# Antibody Fv design against an HTH arsR-type domain protein

The target is an HTH arsR-type domain-containing protein from Candidatus Bathyarchaeota archaeon.

Target sequence (residues cited without a prefix): MYSLSRLTIYYKNFIYQKNLIYAMMLEINDEKELVRILKALANPIRIKIISYLSREPMCVYDLAKALKLSYPLTFLHVKILRDLGLIKEVRREESTKGLLPTRYYHASDFEITLSAENIRRIVEGGRNRNG

Starting Fv (heavy chain H:, light chain L:, each numbered sequentially): VH: EVQLQQSGPELVQPGASVKISCKTSGYTFTDNFIHWVKQSHGKSLEWIGGIITDNGATSYKQSFKDKATLTVDKSSSTAYMELNSLTSEDSAVYYCATNSFYYWGQGTLVTVSA VL: DILLTQSPAILSVSPGERVSFSCRASQSIDDELHWFQQRINGSPRLLIEYADTLESGIPSRFSGSGSGTDFTLTINSVESEDIADYYCQQFGGESITFGSGTKLEIK

Folding the sequences together gives this model.
């Protein structure tokens, strides 16, 4: 049985992520970061990748097969999403050939709320208040 | 219909650089990826790399990472490949192709001679 | 990189004969293999995608089969317009690779 400390860690992470809608906005501190994230989401292939990865962990080879895309193209889409934190590595399996491990990804537990007010806060927060 | 029109043949000296263009035409940017392929002596095909046209992210075959640089200009719907530090081993026909490899450019002959 | 070995290097057949092209991968690539035709002075032409799926506009005399490591392109009745080089390509590995090609000649 997991202890109360594990329940507390999970609850804090959940609350952190809910409260971190503004803290994801904190890490989206300026309009350039916002544009990067919106551009990443404005692609049907990357949307499908997030959808697949919200259901179960998959590696790039699994995604390439499911999407009917080449590995290099699929890898670049996965890299774009991973580098922005929209997906994360959750597991590695050793290759049967003993070379490089196979990395498995899952969608990050993120929530993005876009509104005129939130956009204004990002733009104004990027301009420092008073020093 | 999708067409890929490449720049014309290049005759260059060793040590120089060359930049090949691949202009796409038609209303379909359904493929977000342009591949580049080398063909030496008209015999073997070698994948060089590719580029996602929406943000310029690139993937290279390891052996070409220091040889080729891929870029895109979205405003002109043109992909580019620059080859640096040319040697006789770089003499080949170079192709661009769409993500599915269904559409190919006509090829660009690069000849490196002393 | 995943190596693709094509054999033989040259196939020489009479019109109307059945011909098969072999492509062997150095490791399993499932069905992630394409076949291309390249006529003299032409760009490569996609014939078969995903090992066995005939591309639109390609004559039905062409077919593909295989999975894993062993793949075959077949022309069930060779015509003179089929004189070309034929390449297999894998796209499941970290880099895309092509076979060395098989030249089809008509006797």
């Amino acid at each position: 049985m997991y202890s109360l400390s594990r329940l507390t860690i999970y609850y804090k992470n959940f609350i952190y992520q809910k409260n971190l809608i503004y803290a994801m906005m904190l890490e989206i501190n300026d309009e350039k970061e916002l544009v990067r994230i919106l551009k990443a989401l404005a692609n049907p292939i990357r949307i499908k990748i997030i959808s697949y990865l919200s259901r179960e962990p998959m590696c790039v080879y699994d995604l390439a097969k499911a999407l009917k895309l080449s590995y290099p193209l699929t890898f670049l889409h996965v890299k774009i999403l991973r580098d922005l934190g929209l997906i994360k590595e959750v597991r590695r399996e050793e290759s049967t050939k003993g070379l490089l491990p196979t990395r498995y990804y899952h969608a990050s537990d993120f929530e993005i709320t876009l509104s005129a007010e939130n956009i204004r806060r990002i733009v104004e927060g990027g301009r420092n208040r008073n020093g | 219909e999708v067409q890929l029109q490449q720049s014309g043949p290049e005759l260059v000296q060793p040590g120089a650089s060359v930049k090949i263009s691949c202009k796409t035409s038609g209303y379909t940017f359904t493929d977000n990826f342009i591949h580049w392929v080398k063909q030496s002596h008209g015999k073997s095909l070698e994948w060089i790399g590719g580029i996602i046209t929406d943000n310029g992210a690139t993937s290279y075959k390891q052996s070409f990472k220091d040889k080729a640089t891929l870029t895109v200009d979205k405003s002109s719907s043109t992909a580019y490949m620059e080859l640096n530090s040319l040697t006789s081993e770089d003499s080949a026909v170079y192709y661009c192709a769409t993500n599915s490899f269904y559409y190919w450019g006509q090829g660009t002959l690069v000849t490196v001679s002393a | 990189d995943i190596l693709l070995t094509q054999s033989p290097a040259i196939l020489s057949v009479s019109p109307g004969e059945r011909v098969s092209f072999s492509c062997r991968a150095s490791q399993s690539i499932d069905d992630e293999l394409h076949w291309f035709q390249q006529r003299i002075n032409g760009s490569p032409r996609l014939l078969i995608e995903y090992a066995d799926t005939l591309e639109s506009g390609i004559p039905s005399r062409f077919s593909g089969s295989g999975s894993g490591t062993d793949f075959t392109l077949t022309i069930n009745s060779v015509e003179s317009e089929d004189i070309a080089d034929y390449y297999c390509q894998q796209f499941g590995g970290e880099s895309i690779t092509f076979g060395s090609g098989t030249k089809l000649e008509i006797k």

All structures and binding effects described here are computed, not measured.

Round 1. H:N99L and L:F91K are made together. H:Asn99 grazes Leu69, Ser70 and Leu73, while L:Phe91 rests on Ser70 and shares a backbone-to-backbone hydrogen bond with Tyr71. Predicted affinity is lower, and the starting design remains the parent sequence. No reliable pose emerges. Burying a lysine's charge may be costly, but the two substitutions cannot be separated.

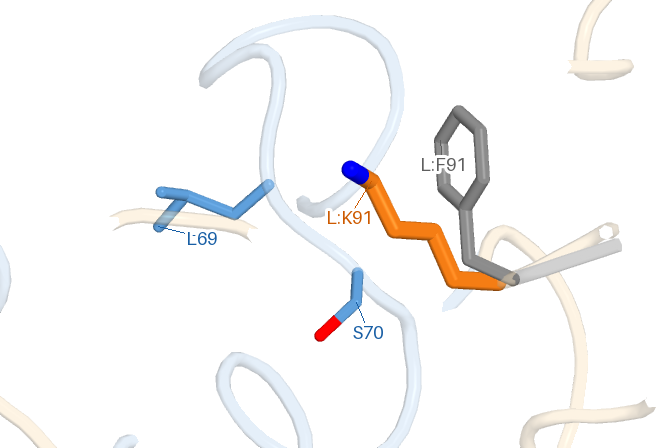
L:F91K overlaid on the parent pose near Leu69 and Ser70, with the old side chain gray, the new one orange and target residues blue. Only one of the repeated predictions is pictured each time, with dashes for its possible hydrogen bonds; the description keeps to bonds found in a majority of the models.

Round 2. L:Y50I replaces a CDR-L2 tyrosine that lies against Lys68 and hydrogen-bonds to its backbone. The variant is predicted to bind worse and is dropped. Its placement is uncertain, but isoleucine has neither the hydroxyl nor the ring, which probably explains the loss.

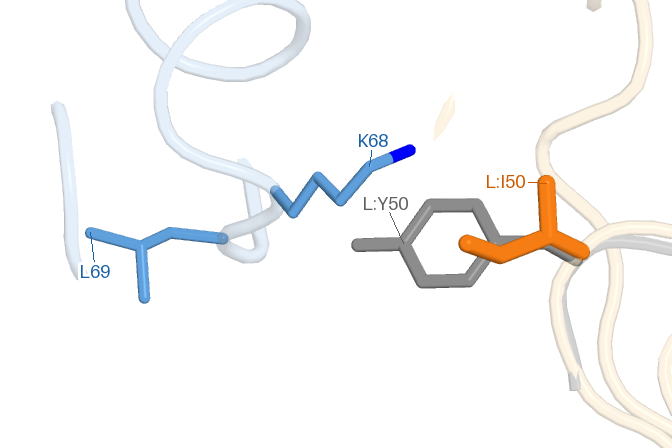
L:Y50I overlaid on the parent pose, beside Lys68 and Leu69.

Round 3. H:F33Y changes a CDR-H1 ring touching Leu73 and Leu76, and L:F91I changes the CDR-L3 ring on Ser70. The pair comes out ahead in the prediction, and both enter the parent sequence. H:Tyr33 contacts only Leu73. L:Ile91 keeps the Ser70 contact and the backbone bond to Tyr71, and L:Ile96 now reaches Ser70. A smaller hydrophobic side chain may let CDR-L3 settle closer, though this round alone cannot assign credit.

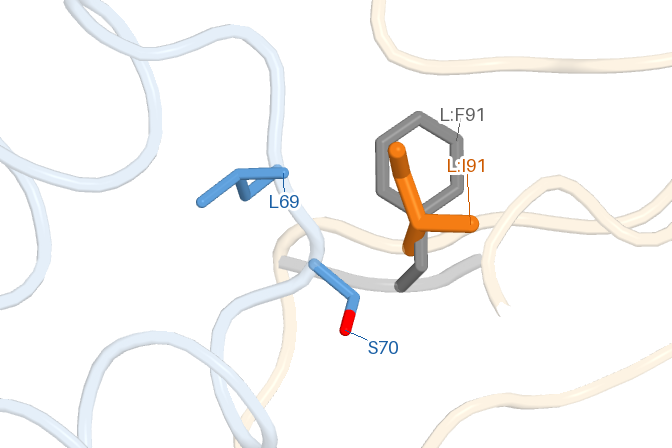
L:F91I with target residues Leu69 and Ser70.

Round 4. L:G92Q adds a side chain where CDR-L3 only brushes Tyr61 and Tyr71. The predicted effect is strongly negative, so glycine stays. The model cannot place the variant with confidence. The loop may lack room for glutamine, or need a backbone shape that favors glycine.

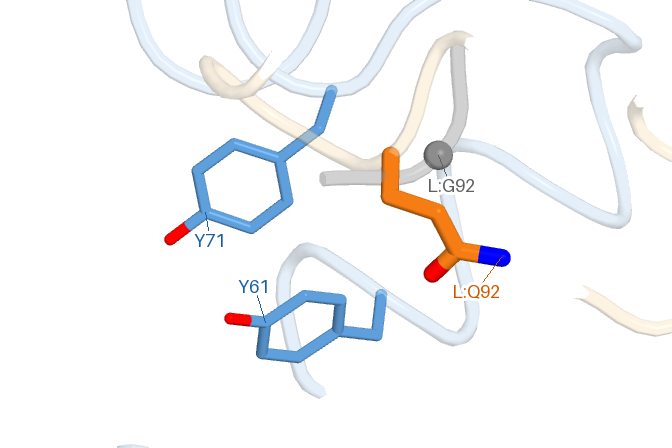
L:G92Q overlaid on the parent pose, near Tyr61 and Tyr71.

Round 5. H:I52L alters a CDR-H2 residue that, in the current parent sequence, sits against Leu73, Leu76 and His77. Predicted affinity is higher, and the substitution is carried forward. Leucine touches the same residues, so the contacts do not explain the gain. Its different branching may fit this largely hydrophobic helix face more comfortably.

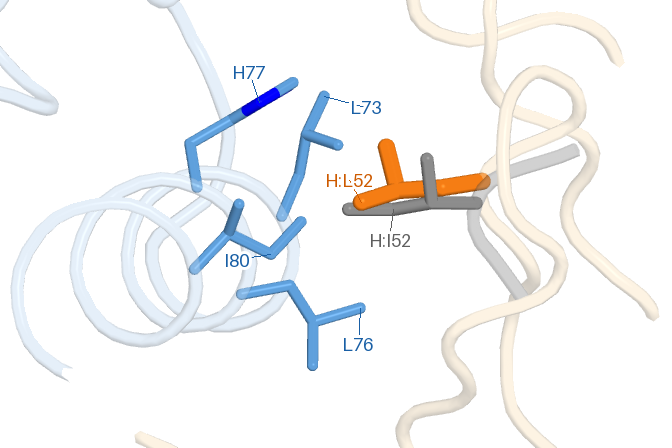
H:I52L with Leu73, Leu76, His77 and Ile80.

Round 6. L:Q27Y is paired with L:G93I. L:Gln27 in CDR-L1 has marginal contact with Lys97, as L:Gly93 in CDR-L3 does with Tyr71 and Pro72. The variant comes out far behind in the prediction and is discarded. It has no dependable pose. Crowding beside Tyr71 is plausible, though the CDR-L1 change may contribute.

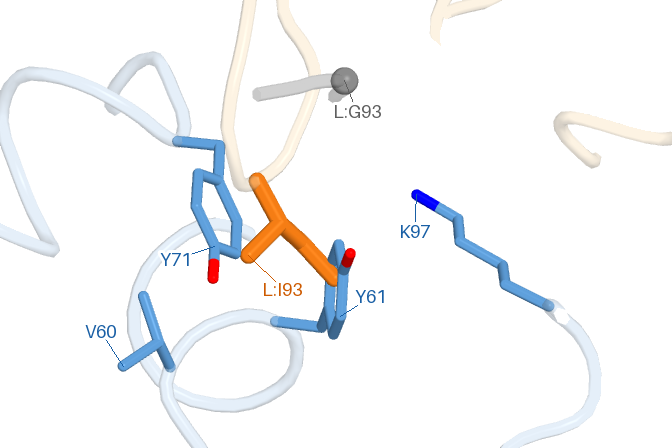
L:G93I overlaid on the parent pose, among Val60, Tyr61, Tyr71 and Lys97.

Round 7. H:N55S shortens a CDR-H2 residue that just reaches Ile80, and L:G93A adds a methyl group at the glycine skimming Tyr71 and Pro72. Predicted affinity is much lower, and neither is kept. The binding geometry is unresolved. Even alanine may be too much for this part of CDR-L3, but the serine could also be responsible.

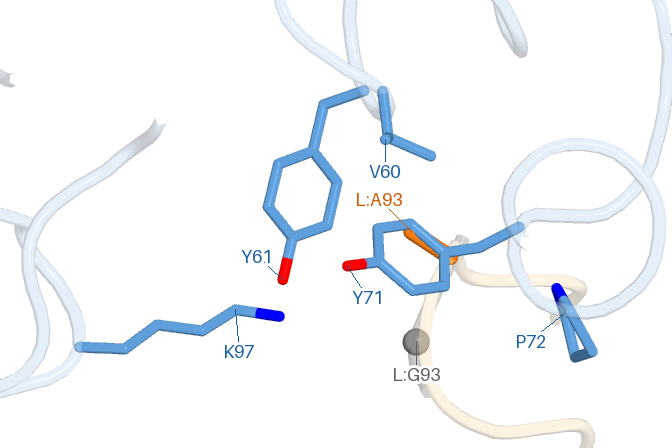
L:G93A overlaid on the parent pose, near Tyr61, Tyr71 and Pro72.

Round 8. H:N32S changes a CDR-H1 residue in faint contact with Asn43, while L:I96Y replaces a CDR-L3 side chain nestled against Ser70 and Pro72. The pair is predicted to bind far worse and is set aside. No convincing complex is found. Tyrosine may be too large for the space beside Pro72, although its effect is not isolated.

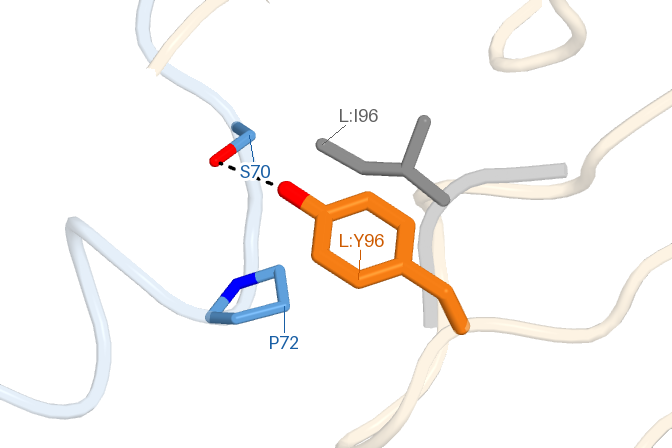
L:I96Y with Ser70 and Pro72.

Round 9. H:L52F puts an aromatic ring in place of the leucine contacting Leu73, Leu76 and His77. The predicted effect is large and negative, so leucine remains. The pose is uncertain, but hydrophobicity alone seems insufficient here, and the rigid ring probably overfills the site.

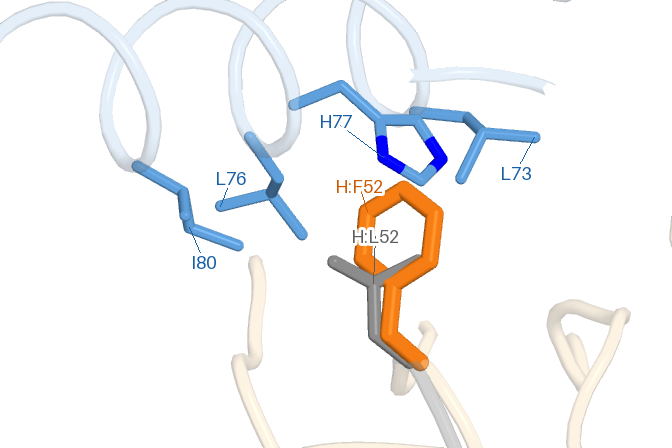
H:L52F overlaid on the parent pose, with Leu73, Leu76, His77 and Ile80.

Round 10. H:D54Y is combined with L:S95F. H:Asp54 hydrogen-bonds to Asn43 and forms a salt bridge with Arg46, whereas L:Ser95 hardly meets Pro72. Predicted affinity is far lower, leaving the parent sequence unchanged. The variant cannot be positioned reliably. Losing the negative charge opposite Arg46 is a likely cost, and added bulk in CDR-L3 may be another.

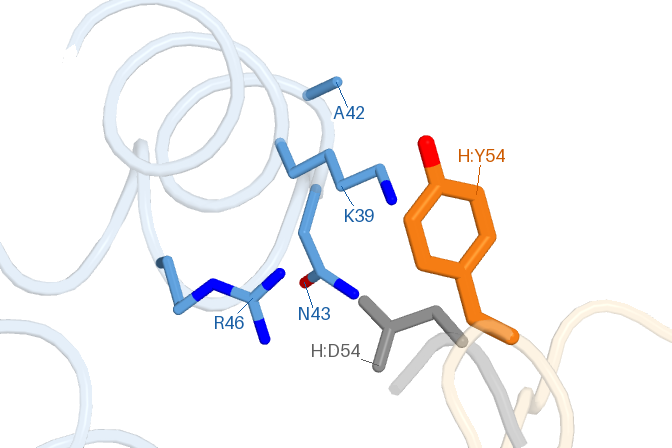
H:D54Y overlaid on the parent pose, near Lys39, Ala42, Asn43 and Arg46.

Round 11. L:I91F restores the starting residue where isoleucine touches Ser70 and bonds through its backbone to Tyr71. The reversion comes out behind in the prediction, and isoleucine is retained. Phenylalanine makes the same contacts and H:Tyr33 regains Leu76, so the contacts offer no explanation. The comparison does suggest that L:Ile91 contributed to the gain in round 3.

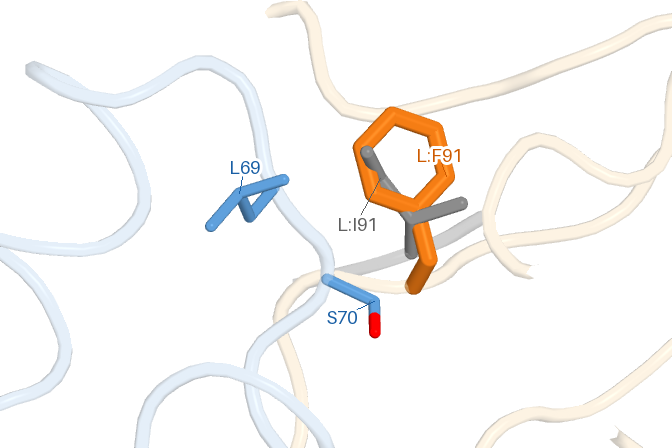
L:I91F with Leu69 and Ser70.

Round 12. L:G93W puts tryptophan at the glycine that lightly touches Tyr71 and Pro72. The variant is predicted to bind much worse and is not kept. It yields no trustworthy pose. With no accompanying substitution, the loss belongs to this position, and together with rounds 6 and 7 it suggests that the loop needs glycine's small size or flexibility.

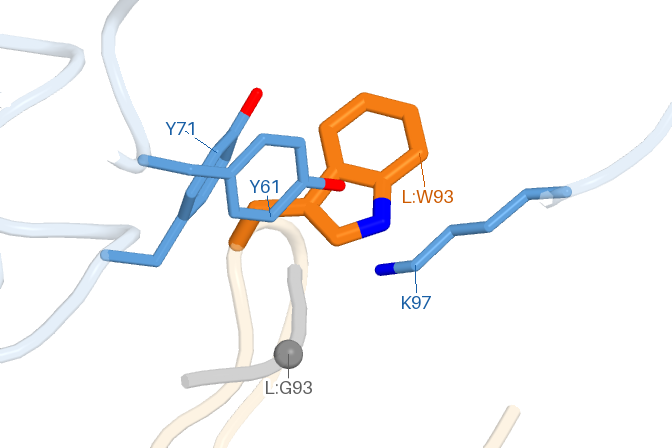
L:G93W overlaid on the parent pose, beside Tyr61, Tyr71 and Lys97.

Round 13. H:Y33K replaces the ring lying on Leu73, and H:T58L changes a CDR-H2 residue at the fringe of Leu76. The predicted effect is sharply negative, and both are dropped. The model finds no clear binding mode. A charged lysine would probably cover Leu73 poorly, but the share due to H:T58L is unknown.

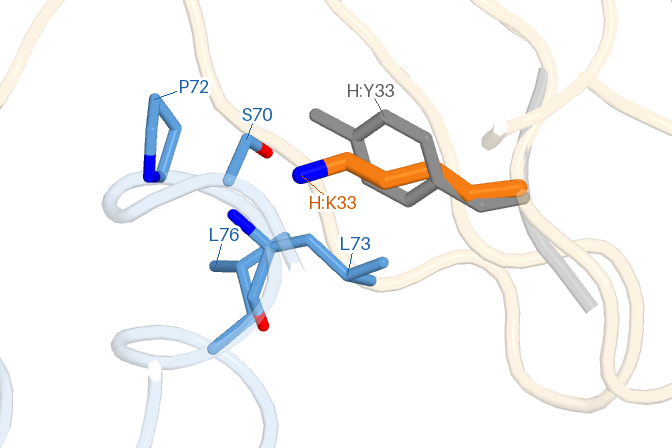
H:Y33K overlaid on the parent pose, with Ser70, Pro72, Leu73 and Leu76.

Round 14. H:N32H alone replaces the asparagine that grazes Asn43. It comes out well behind in the prediction, a large loss, so asparagine stays. No reliable complex results, and so slight a contact does not account for this. Asparagine may help shape CDR-H1, which would also fit round 8.

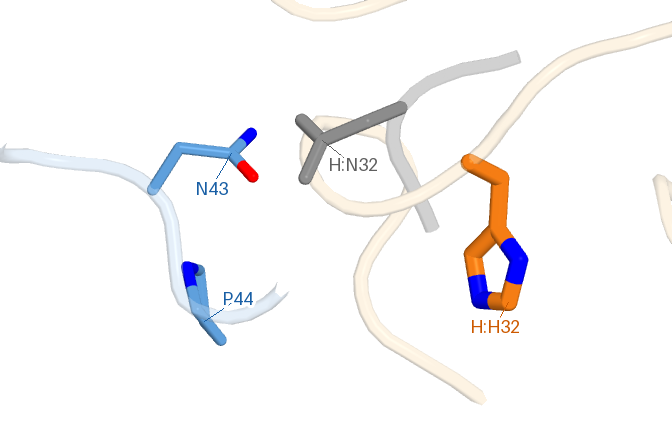
H:N32H with Asn43 and Pro44.

Round 15. H:N55M puts a longer, nonpolar side chain where asparagine scarcely reaches Ile80. The variant is predicted to bind better and becomes the parent sequence. H:Met55 lies against Lys39, Ala40 and Ile80. Elsewhere, L:Tyr50 adds a hydrogen bond to the Leu69 backbone, and framework H:Lys74 comes close to the likewise positive Lys39. The flexible methionine probably buries enough nonpolar surface to outweigh any repulsion.

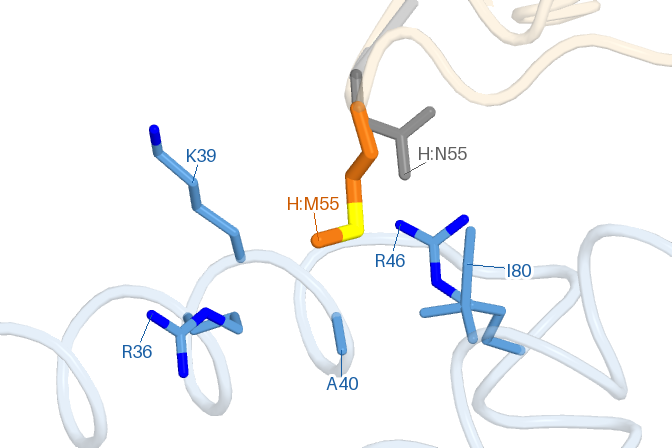
H:N55M with Arg36, Lys39, Ala40, Arg46 and Ile80.

Round 16. H:L52A trims the side chain on Leu73, Leu76 and His77, while L:I91L reshapes the residue that meets Ser70 and Tyr71. Predicted affinity is much lower, and neither substitution is adopted. The pose is undetermined. Alanine likely leaves a gap against the target helix, though the light-chain change may also matter.

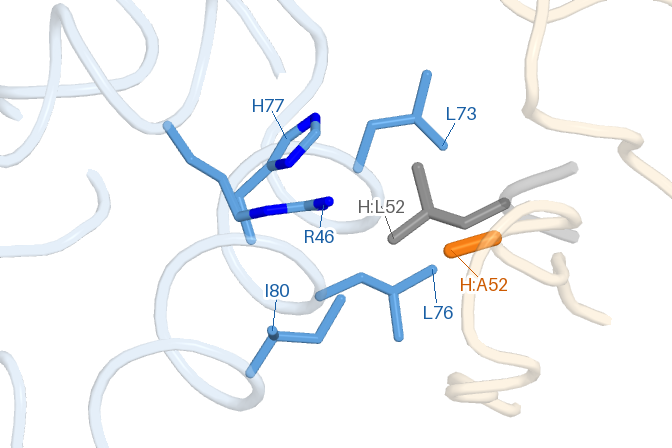
H:L52A with Arg46, Leu73, Leu76, His77 and Ile80.

Round 17. H:N32D adds a negative charge at the residue brushing Asn43, and H:D54I removes the carboxylate that engages Asn43 and Arg46. The pair comes out far behind in the prediction, and the parent sequence stands. There is no dependable structure to inspect. The new aspartate apparently cannot stand in for the lost one, and may itself disturb CDR-H1.

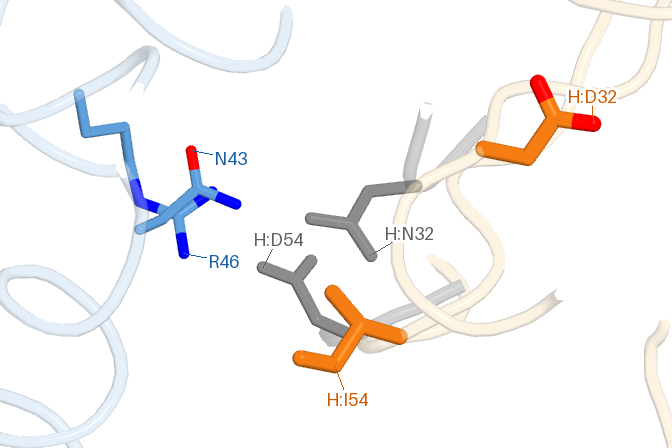
H:D54I and H:N32D with Asn43 and Arg46.

The best design is the one from round 15, carrying H:F33Y, H:I52L, H:N55M and L:F91I. It is predicted to bind far better than the starting design, with moderate confidence in the modelled interface.

Final sequence: VH: EVQLQQSGPELVQPGASVKISCKTSGYTFTDNYIHWVKQSHGKSLEWIGGILTDMGATSYKQSFKDKATLTVDKSSSTAYMELNSLTSEDSAVYYCATNSFYYWGQGTLVTVSA VL: DILLTQSPAILSVSPGERVSFSCRASQSIDDELHWFQQRINGSPRLLIEYADTLESGIPSRFSGSGSGTDFTLTINSVESEDIADYYCQQIGGESITFGSGTKLEIK

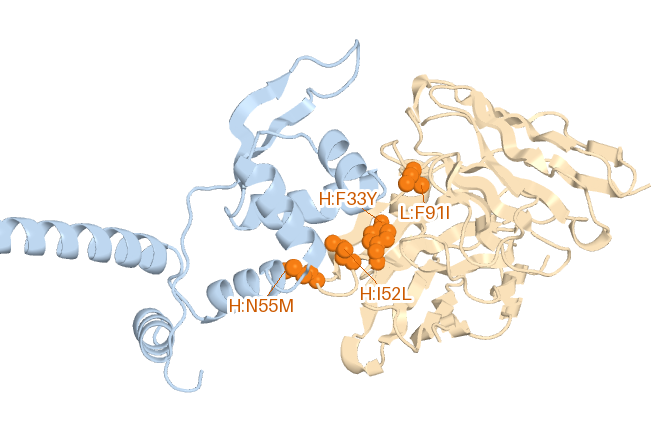
The final complex, with the target pale blue, the binder pale orange and side chains that differ from the start as orange spheres.

Against this target, the predictions favor well-fitted nonpolar side chains along the helix from Pro72 to Ile80. The clearest preferences are leucine at H:52, over isoleucine or phenylalanine, and methionine at H:55, reaching from Ile80 to Lys39 and Ala40. H:Tyr33 and H:Asn99 cover Leu73, though tyrosine's advantage over phenylalanine is not established. H:Ala57 and H:Ser59 meet Leu76, H:Trp47 and L:Ile96 meet Pro72, and L:Glu94 lies on Tyr71. Beside Ser70, isoleucine is preferred at L:91, whose backbone bonds to Tyr71.

The favored design also keeps polar partners around this core: H:Asp54 for Asn43 and Arg46, L:Asp30 and L:Asp31 for salt bridges to Lys65, and L:Tyr50 for the backbone of Lys68 and Leu69.

The predictions argue against adding bulk at L:Gly92 or L:Gly93 and against replacing H:Asn32, even though these residues hardly touch the target. Swapping L:Tyr50 for isoleucine is also disfavored. Removing the acid at H:54, enlarging L:96, or placing lysine at H:33 or L:91 looks unfavorable too, although that evidence comes only from paired substitutions.